# Side-chain choices in a nanobody against a ferritin/DPS protein

The target is a ferritin/DPS domain-containing protein from Actinomycetes.

Target sequence: MPGQPPAEQADRSGEQTMAKADELDTEKVLSTLQDALQLQARSILTMTTLAGTLRGLPGTAVKQQLREYVLAELEDTYRLMEKHSAIGGELTLDVPTINVAHDPESSINDLIDLERETVAALHAVIEFSGQEPRSEALEHLLEHLIMRKQQQIDFLWHASSRTEPLS

Starting nanobody, numbered sequentially along its chain: EVQLLESGGGLVQPGGSLRLSCAASGFSISEYSMSWVRQAPGKGPEWVSGIGFVSGIKYYADSVKGRFTISRDNSKNTLYLQMNSLRAEDTAVYYCARGFYTPYNLDFPYRGQGTLVTVSS

In silico complex, binder last:
């Protein structure tokens, strides 16, 4: 019969509350990545729709760049979906109806908001990853897409009529 | 049009409880992540809690963990924040926001007008 249960429990409790886990939390990573990939799917479809349908001088100013963003992000999205599957997930996507605004200015502002929300969701996955090589690989994939989306957000802000810097 | 209407704020003594409600219209609360954000007098906004729309995972700021509970009722299109063991530091205007937010992202364009919570003896 073990004679040291209290000391062992105290050490485990302190480690669990003080630092990122040594290994990823599979259930929370899969669940939070599901949220992020759902938003990413909305982002891809929204950008594709805008790239295909925007018109007029303000609309045409951005549509080629949106097309280029979509193509680059499809690769990033594929790699994240592969990772979701590889850690045991069964990914489902239920993308709501994609409604785009009638005017390019409203469409750009709505897209900035969606992209910032998607970045927040991608970033939230990192809290549940660990420190092992599998977690390092996941974090690099997430950080790469986050970096790309921040560049897109900067572009969209410059294309917008907003006067306040993004926070 | 997206509208969010917060209610349930008021004056409460330290250690007391309040339940905030946020009635949503113009969209289905089941299709979006939702958050609570607060702003104390003279301070910037502080993210309080969020709920993921697909996962249902509930997120809390460290300052409120164990005391606050976020929930939603999709049939009533309403978001809730149960606040227990209230402290003077919880005094703020509380906003319901549509979207996934964290302590690092506090630009919430879809929010209500807020409901005031005052914790004072």
């Amino acid at each position: 019969m073990p004679g040291q249960p209290p000391a062992e429990q105290a050490d485990r409790s302190g480690e669990q509350t003080m630092a990122k886990a040594d290994e990823l939390d599979t259930e929370k990573v899969l669940s939070t990545l599901q949220d992020a990939l759902q938003l990413q799917a909305r982002s891809i479809l929204t950008m594709t729709t805008l790239a295909g349908t925007l018109r007029g001088l303000p609309g045409t100013a951005v549509k080629q760049q949106l097309r280029e963003y979509v193509l680059a992000e499809l690769e990033d999205t594929y790699r994240l979906m592969e990772k979701h599957s590889a850690i045991g997930g069964e990914l489902t996507l239920d993308v709501p109806t994609i409604n785009v605004a009638h005017d390019p200015e409203s469409s750009i502002n709505d897209l900035i908001d969606l992209e910032r929300e998607t970045v927040a969701a991608l970033h939230a996955v990192i809290e549940f990853s660990g420190q092992e090589p599998r977690s390092e690989a996941l974090e690099h994939l997430l950080e790469h897409l986050i970096m790309r989306k921040q560049q897109q957000i900067d572009f969209l802000w410059h294309a917008s009529s907003r006067t306040e810097p993004l926070s | 049009e997206v509208q969010l209407l917060e209610s349930g704020g008021g004056l409460v003594q330290p250690g007391g409880s309040l339940r905030l409600s946020c009635a949503a219209s113009g969209f289905s609360i089941s299709e979006y992540s939702m958050s609570w954000v607060r702003q104390a007098p003279g301070k910037g906004p502080e993210w309080v809690s969020g709920i993921g729309f697909v996962s249902g995972i509930k997120y809390y700021a460290d300052s409120v963990k164990g005391r606050f509970t976020i929930s939603r009722d999709n049939s009533k299109n309403t978001l809730y924040l149960q606040m227990n063991s209230l402290r003077a530091e919880d005094t703020a205007v509380y906003y319901c926001a549509r979207g996934f937010y964290t302590p690092y992202n506090l630009d919430f364009p879809y929010r209500g007008q807020g409901t005031l919570v005052t914790v004072s003896s």

Every structure and every change in binding here comes from prediction, not measurement.

## CDR2 and CDR3 against the target's helices

What happens with G52L in the binder's CDR2 and Y110F in its CDR3?

Result: Predicted binding is far weaker. Gly52 originally grazes target Asp35, and Tyr110 grazes target Asp110. The variant cannot be placed reliably; leucine may crowd the space beside Asp35, but neither substitution is tested alone.

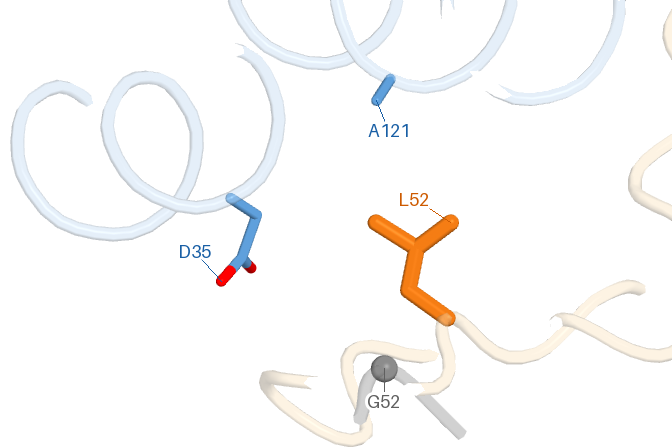
G52L near target Asp35 and Ala121, with the old residue gray, the new orange and the target's blue. Throughout, dashed lines are the polar contacts of just the one model drawn; the discussion ignores those that don't recur across predictions.

How does the starting design respond to S55G and N105R?

Result: Predicted affinity falls sharply, leaving no dependable pose. Ser55 had packed against target Ser31 and hydrogen-bonded to target Asp35, while Asn105 bonded to the backbone of target Arg116. Losing the hydroxyl could hurt, as could bringing two arginines together.

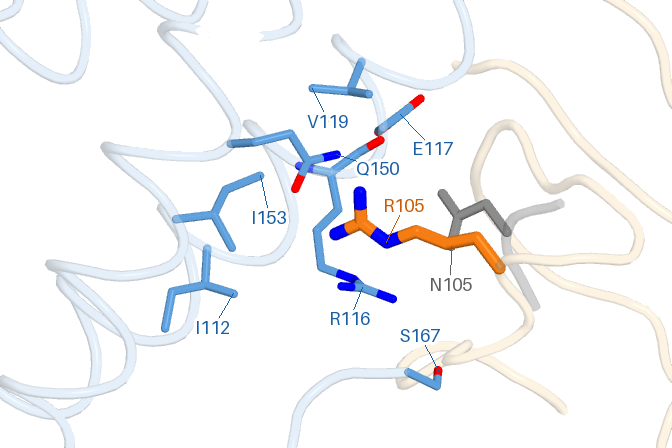
N105R laid onto the earlier pose, near target Arg116 and Glu117.

What about K58T in CDR2 with D107Y in CDR3?

Result: Predicted binding is improved, and both substitutions are carried forward. Asp107 gives up a salt bridge with target Arg116, while Tyr107 only brushes that residue and others, including target Asp113 and Arg162. Position 58 has no steady contact before or after, so the contacts leave the gain unexplained.

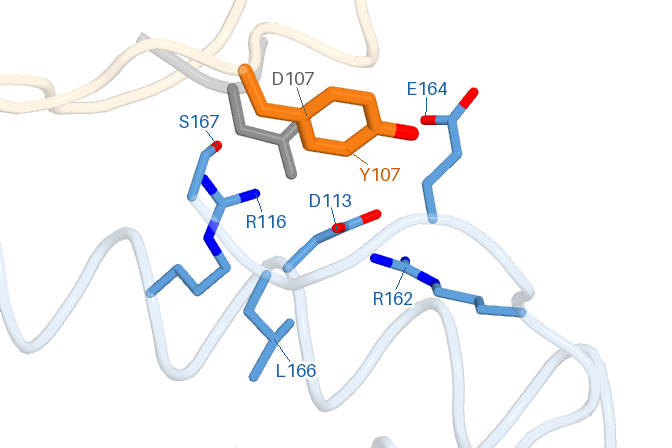
D107Y among target Asp113, Arg116 and Arg162.

## CDR1 and CDR3 around target Arg42 and Glu117

What do two larger side chains, S33Y and F100W, do?

Result: This is a poorer predicted binder than the best design so far. Phe100 packs against target Glu117, Ala120, Ala121 and Ala124, with a backbone hydrogen bond to Glu117. Trp100 keeps only Ala120 and Ala124, and Tyr33 loses serine's light touch on Glu117. The pose shifts, and new contacts, including a salt bridge from binder Arg98 to target Glu117, apparently fail to compensate.

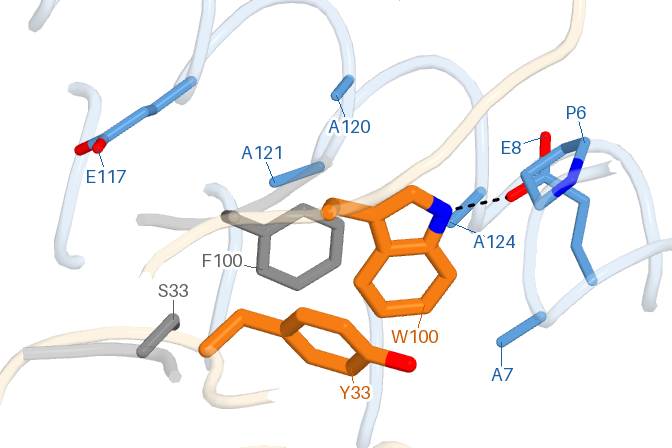
F100W and S33Y with target Glu117, Ala120 and Ala124.

Does it matter if CDR1 takes E31M and CDR3 takes Y110H?

Result: Predicted binding is essentially unchanged, and neither is kept. Glu31's backbone hydrogen bond to target Arg42 gives way to methionine packing against target Asp94 and Pro96, possibly an even trade. His110 loses only a marginal contact with target Asp110.

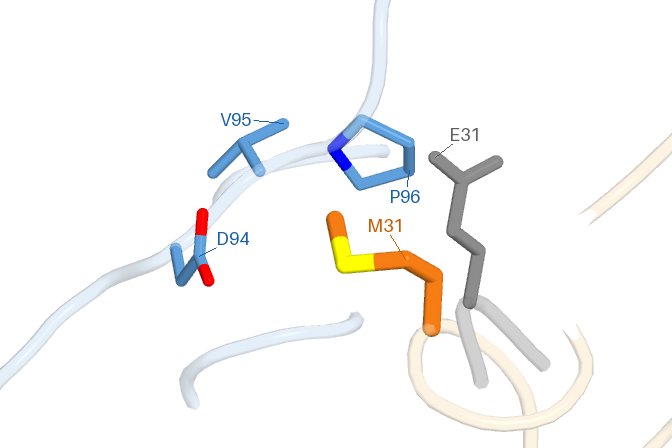
E31M beside target Asp94, Val95 and Pro96.

Where do Y32F and F100L lead?

Result: Predicted affinity falls. Phe32 rests against target Arg42 as tyrosine does, but Leu100 trades phenylalanine's broad packing and backbone hydrogen bond for a glancing contact with target Ala120. This alanine-rich helix face seems to suit a flat ring better.

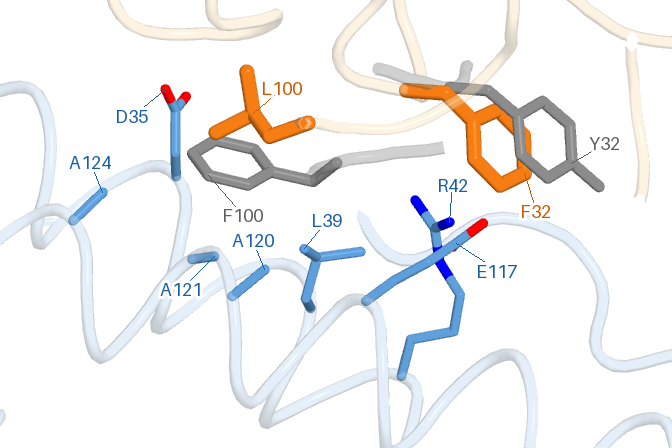
F100L and Y32F with target Arg42, Glu117 and Ala120.

And if Y32F comes with N105G instead?

Result: Predicted binding is again reduced. Phe32 keeps target Arg42 and adds target Glu117, while Gly105 loses asparagine's faint contacts with target Arg116 and Ala120. The pose shifts and binder Phe100 loses its hold on Glu117, which may account for the drop.

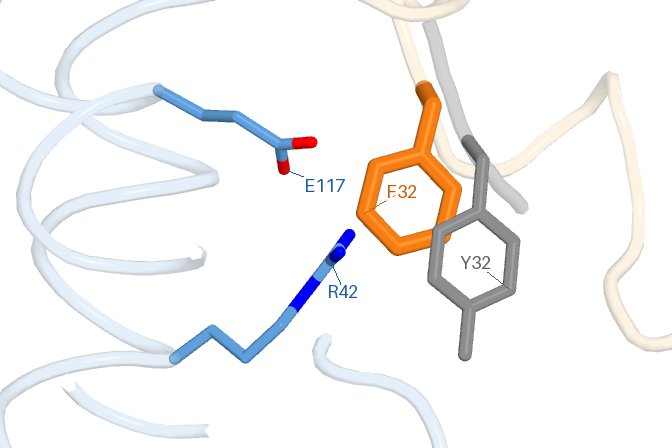
Y32F beside target Arg42 and Glu117.

## CDR2 and its neighbors around target Asp35

What follows from V54W in CDR2 and G99E in CDR3?

Result: Predicted binding is much weaker, with no trustworthy pose. Val54 had sat against target Gln34 and Gln38, with a backbone hydrogen bond to target Asp35. Tryptophan may be too large there, and Glu99 puts an acid where glycine had skimmed target Glu117.

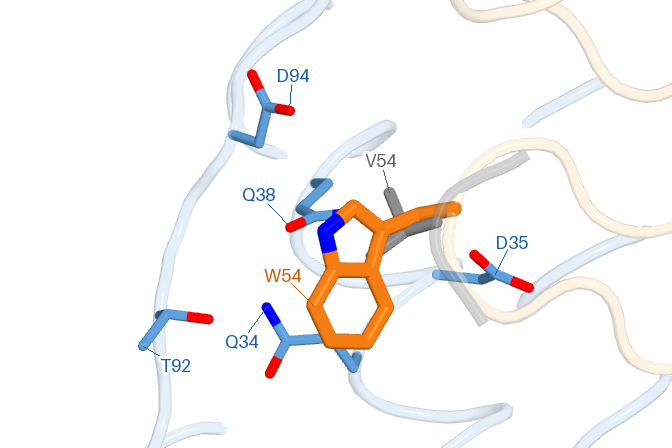
V54W near target Gln34, Asp35 and Gln38.

How do the more polar F53N and F100Y fare?

Result: Predicted affinity falls steeply, and the binder's placement is uncertain. Asn53 removes the ring that lay against target Gln38, while Tyr100 adds a hydroxyl to the ring covering the target's alanines. Either could spoil the packing.

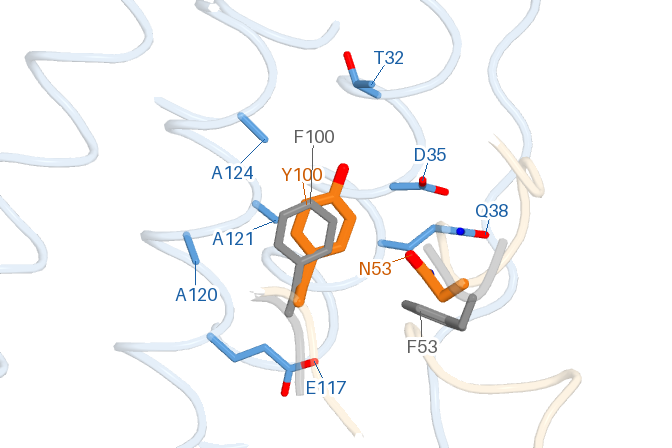
F100Y and F53N with target Asp35, Gln38 and Ala121.

What of the adjacent pair V54H and S55M?

Result: The variant is a far poorer predicted binder, without a reliable pose. Both side chains grow where valine and serine had fitted against the target helix, and methionine cannot replace serine's side-chain hydrogen bond to target Asp35. Crowding and lost bonding are both plausible causes.

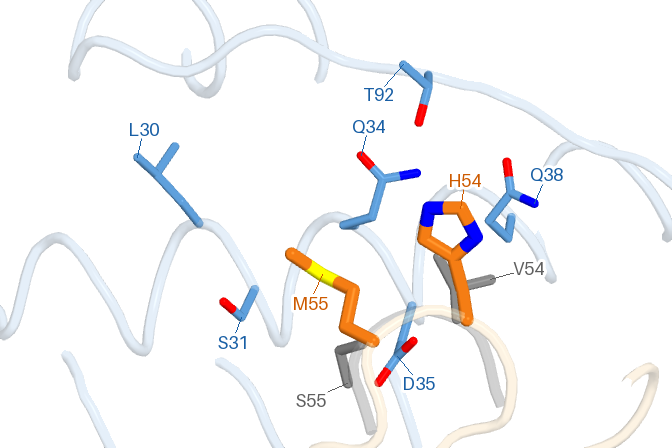
S55M and V54H laid onto the earlier pose, near target Ser31, Gln34 and Asp35.

What if two side chains shrink, through E31G and V54A?

Result: Predicted affinity rises, making this the best design so far. Gly31 loses the backbone hydrogen bond to target Arg42 and just reaches target Pro96. Ala54 exchanges valine's packing and backbone bond for a light touch on target Asp35. These thinner contacts do not explain the improvement.

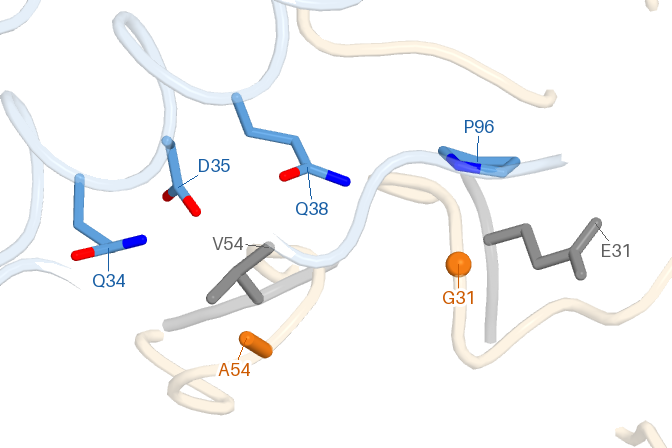
V54A and E31G with target Gln34, Asp35, Gln38 and Pro96.

## The target's loops and the binder's CDR3

What is the effect of G31D together with P109L?

Result: Predicted binding is greatly reduced. Where glycine had grazed target Pro96, Asp31 brings a negative charge close to target Asp94, probably causing repulsion. The pose also shifts, and Leu109 retains little of proline's packing against target Asp113.

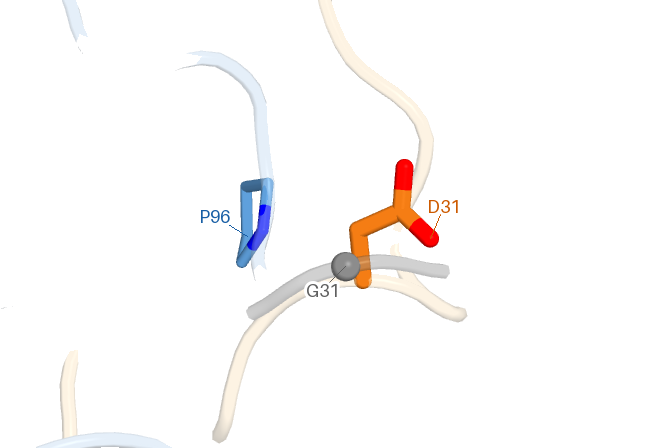
G31D beside target Pro96.

How does CDR3 respond to T102K and Y104H?

Result: Predicted binding is far weaker, and no pose can be trusted. Thr102 had packed against target Pro2 and Ala120, and Tyr104 against target Met1 and His123. A long charged chain and a smaller polar ring may fit these surfaces poorly.

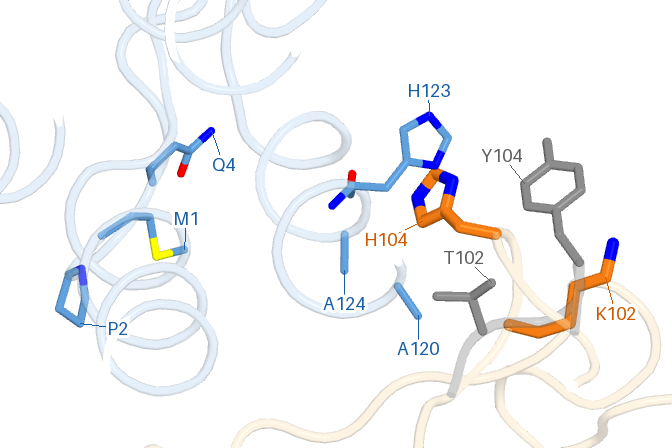
T102K and Y104H with target Met1, Pro2, Ala120 and His123.

## Binder positions 53, 57 and 31

Suppose F53L is paired with P109L: what then?

Result: Predicted affinity falls a long way. Leu53 still packs against target Gln38 and swaps a backbone bond to target Asp35 for packing, but Leu109 leaves target Asp113. In the shifted pose, binder Tyr32, Tyr59 and Thr102 lose packing too, suggesting a disturbance across all three loops.

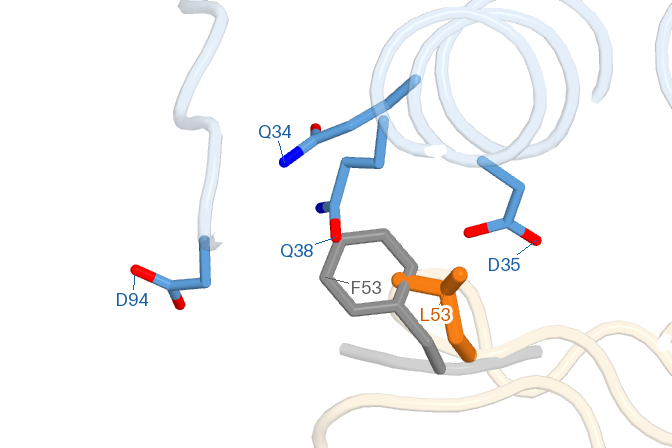
F53L near target Gln34, Asp35 and Gln38.

What about F53L with Y107N?

Result: This too is a much poorer predicted binder. Leu53 keeps its contacts with target Asp35 and Gln38, while Asn107 replaces tyrosine's packing against target Arg116 with a hydrogen bond to target Asp113. The pose moves, and lost packing at binder Tyr59, Thr102 and Tyr104 may outweigh that bond.

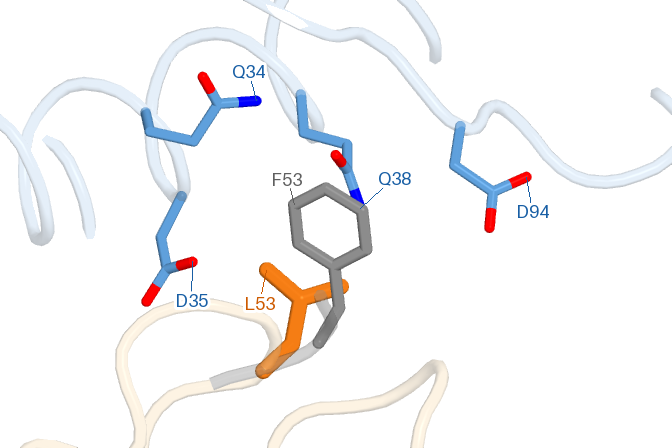
F53L with target Asp35, Gln38 and Asp94.

Which way do G31E and I57S move the prediction?

Result: Predicted binding is far stronger, and both are kept. Glu31 regains the backbone hydrogen bond to target Arg42 and packs against target Pro96. Ser57 hydrogen-bonds to target Ser31, where isoleucine only packed. Nearby, binder Ala54 settles against target Asp35, Thr58 gains a backbone bond to target Lys28, and Tyr59 bonds to target Thr32. A small polar residue may let CDR2 seat more closely, though the two substitutions cannot be credited separately.

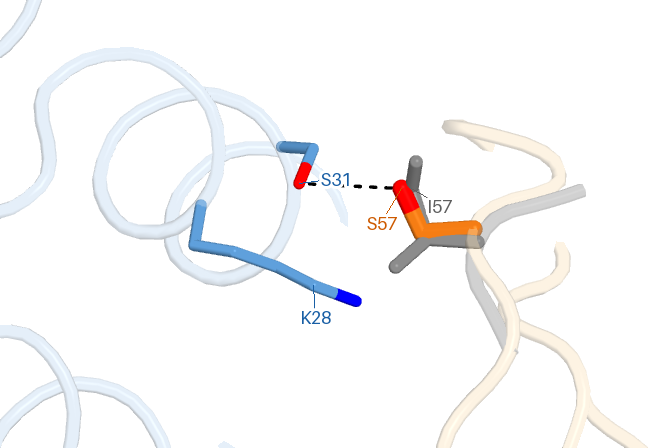
I57S beside target Lys28 and Ser31.

On this design, what do F53L and Y101P do?

Result: Predicted binding is sharply reduced. Leu53 keeps target Gln38 and adds a backbone bond to target Asp35, but binder Ala54 and Ser55 lose packing. Pro101 drops tyrosine's slight contact with target Ala120 and may constrain CDR3. Every variant with Leu53 fares badly, which suggests the ring matters, although leucine is never tested alone.

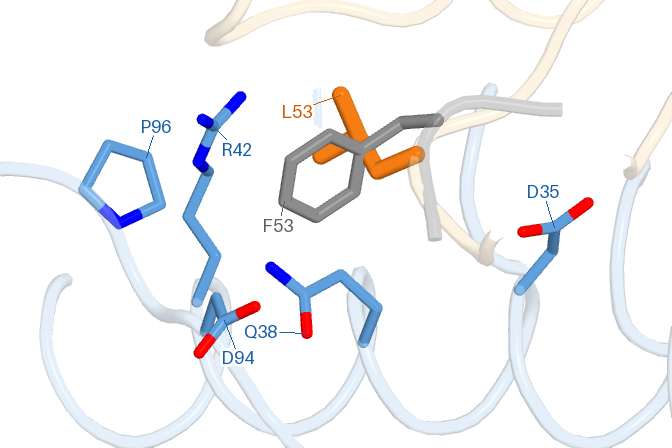
F53L near target Asp35, Gln38 and Arg42.

What comes of shortening two side chains with E31D and T102G?

Result: Predicted affinity falls heavily. Asp31 stays against target Pro96 but lacks the backbone bond to target Arg42, and Gly102 loses threonine's packing against target Ala120. Binder Tyr59's bond to target Thr32 and Pro109's packing against target Asp113 also disappear, so the cost may be widely spread.

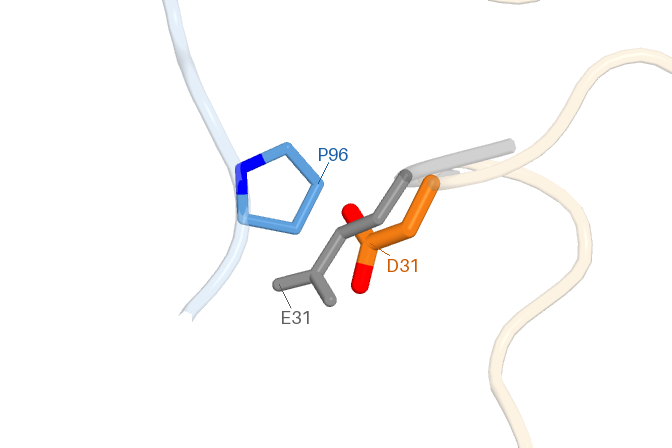
E31D beside target Pro96.

## The whole interface

The best design overall carries V54A, I57S, K58T and D107Y, and its predicted binding is far stronger than that of the start.

Its sequence: EVQLLESGGGLVQPGGSLRLSCAASGFSISEYSMSWVRQAPGKGPEWVSGIGFASGSTYYADSVKGRFTISRDNSKNTLYLQMNSLRAEDTAVYYCARGFYTPYNLYFPYRGQGTLVTVSS

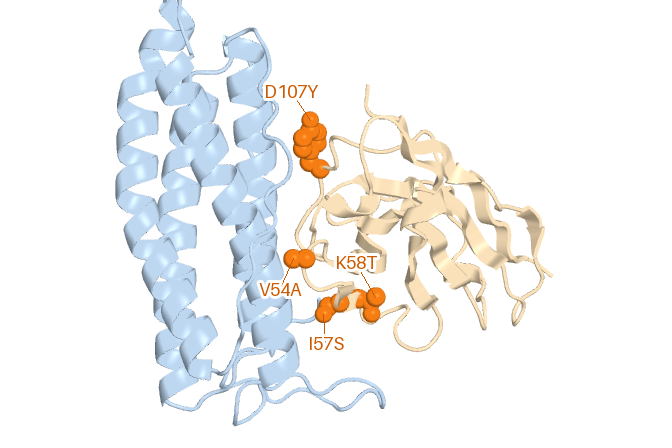
The final complex, with the target pale blue, the binder pale orange and side chains that differ from the start as orange spheres.

What does this target want from a binder? Because substitutions come in pairs, preferences at single positions are inferences. Along the target helix from Lys28 to Gln38, the predictions favor an aromatic Phe53, a small Ala54, and hydrogen-bonding hydroxyls at Ser55, Ser57 and Tyr59.

Along the target helix from Asp113 to Ala124, they favor packing from CDR3: Phe100 over the alanines, Thr102 against Ala120, Tyr104 against His123, Tyr107 against Arg116 and Pro109 against Asp113. In CDR1, Glu31 and Tyr32 engage target Arg42, though position 31 also appears to tolerate methionine or glycine.

The predictions disfavor variants that add bulk at binder positions 52, 54 or 55, replace Phe53, Phe100, Thr102 or Pro109, or put aspartate at 31 or glutamate at 99, near the target's own acids.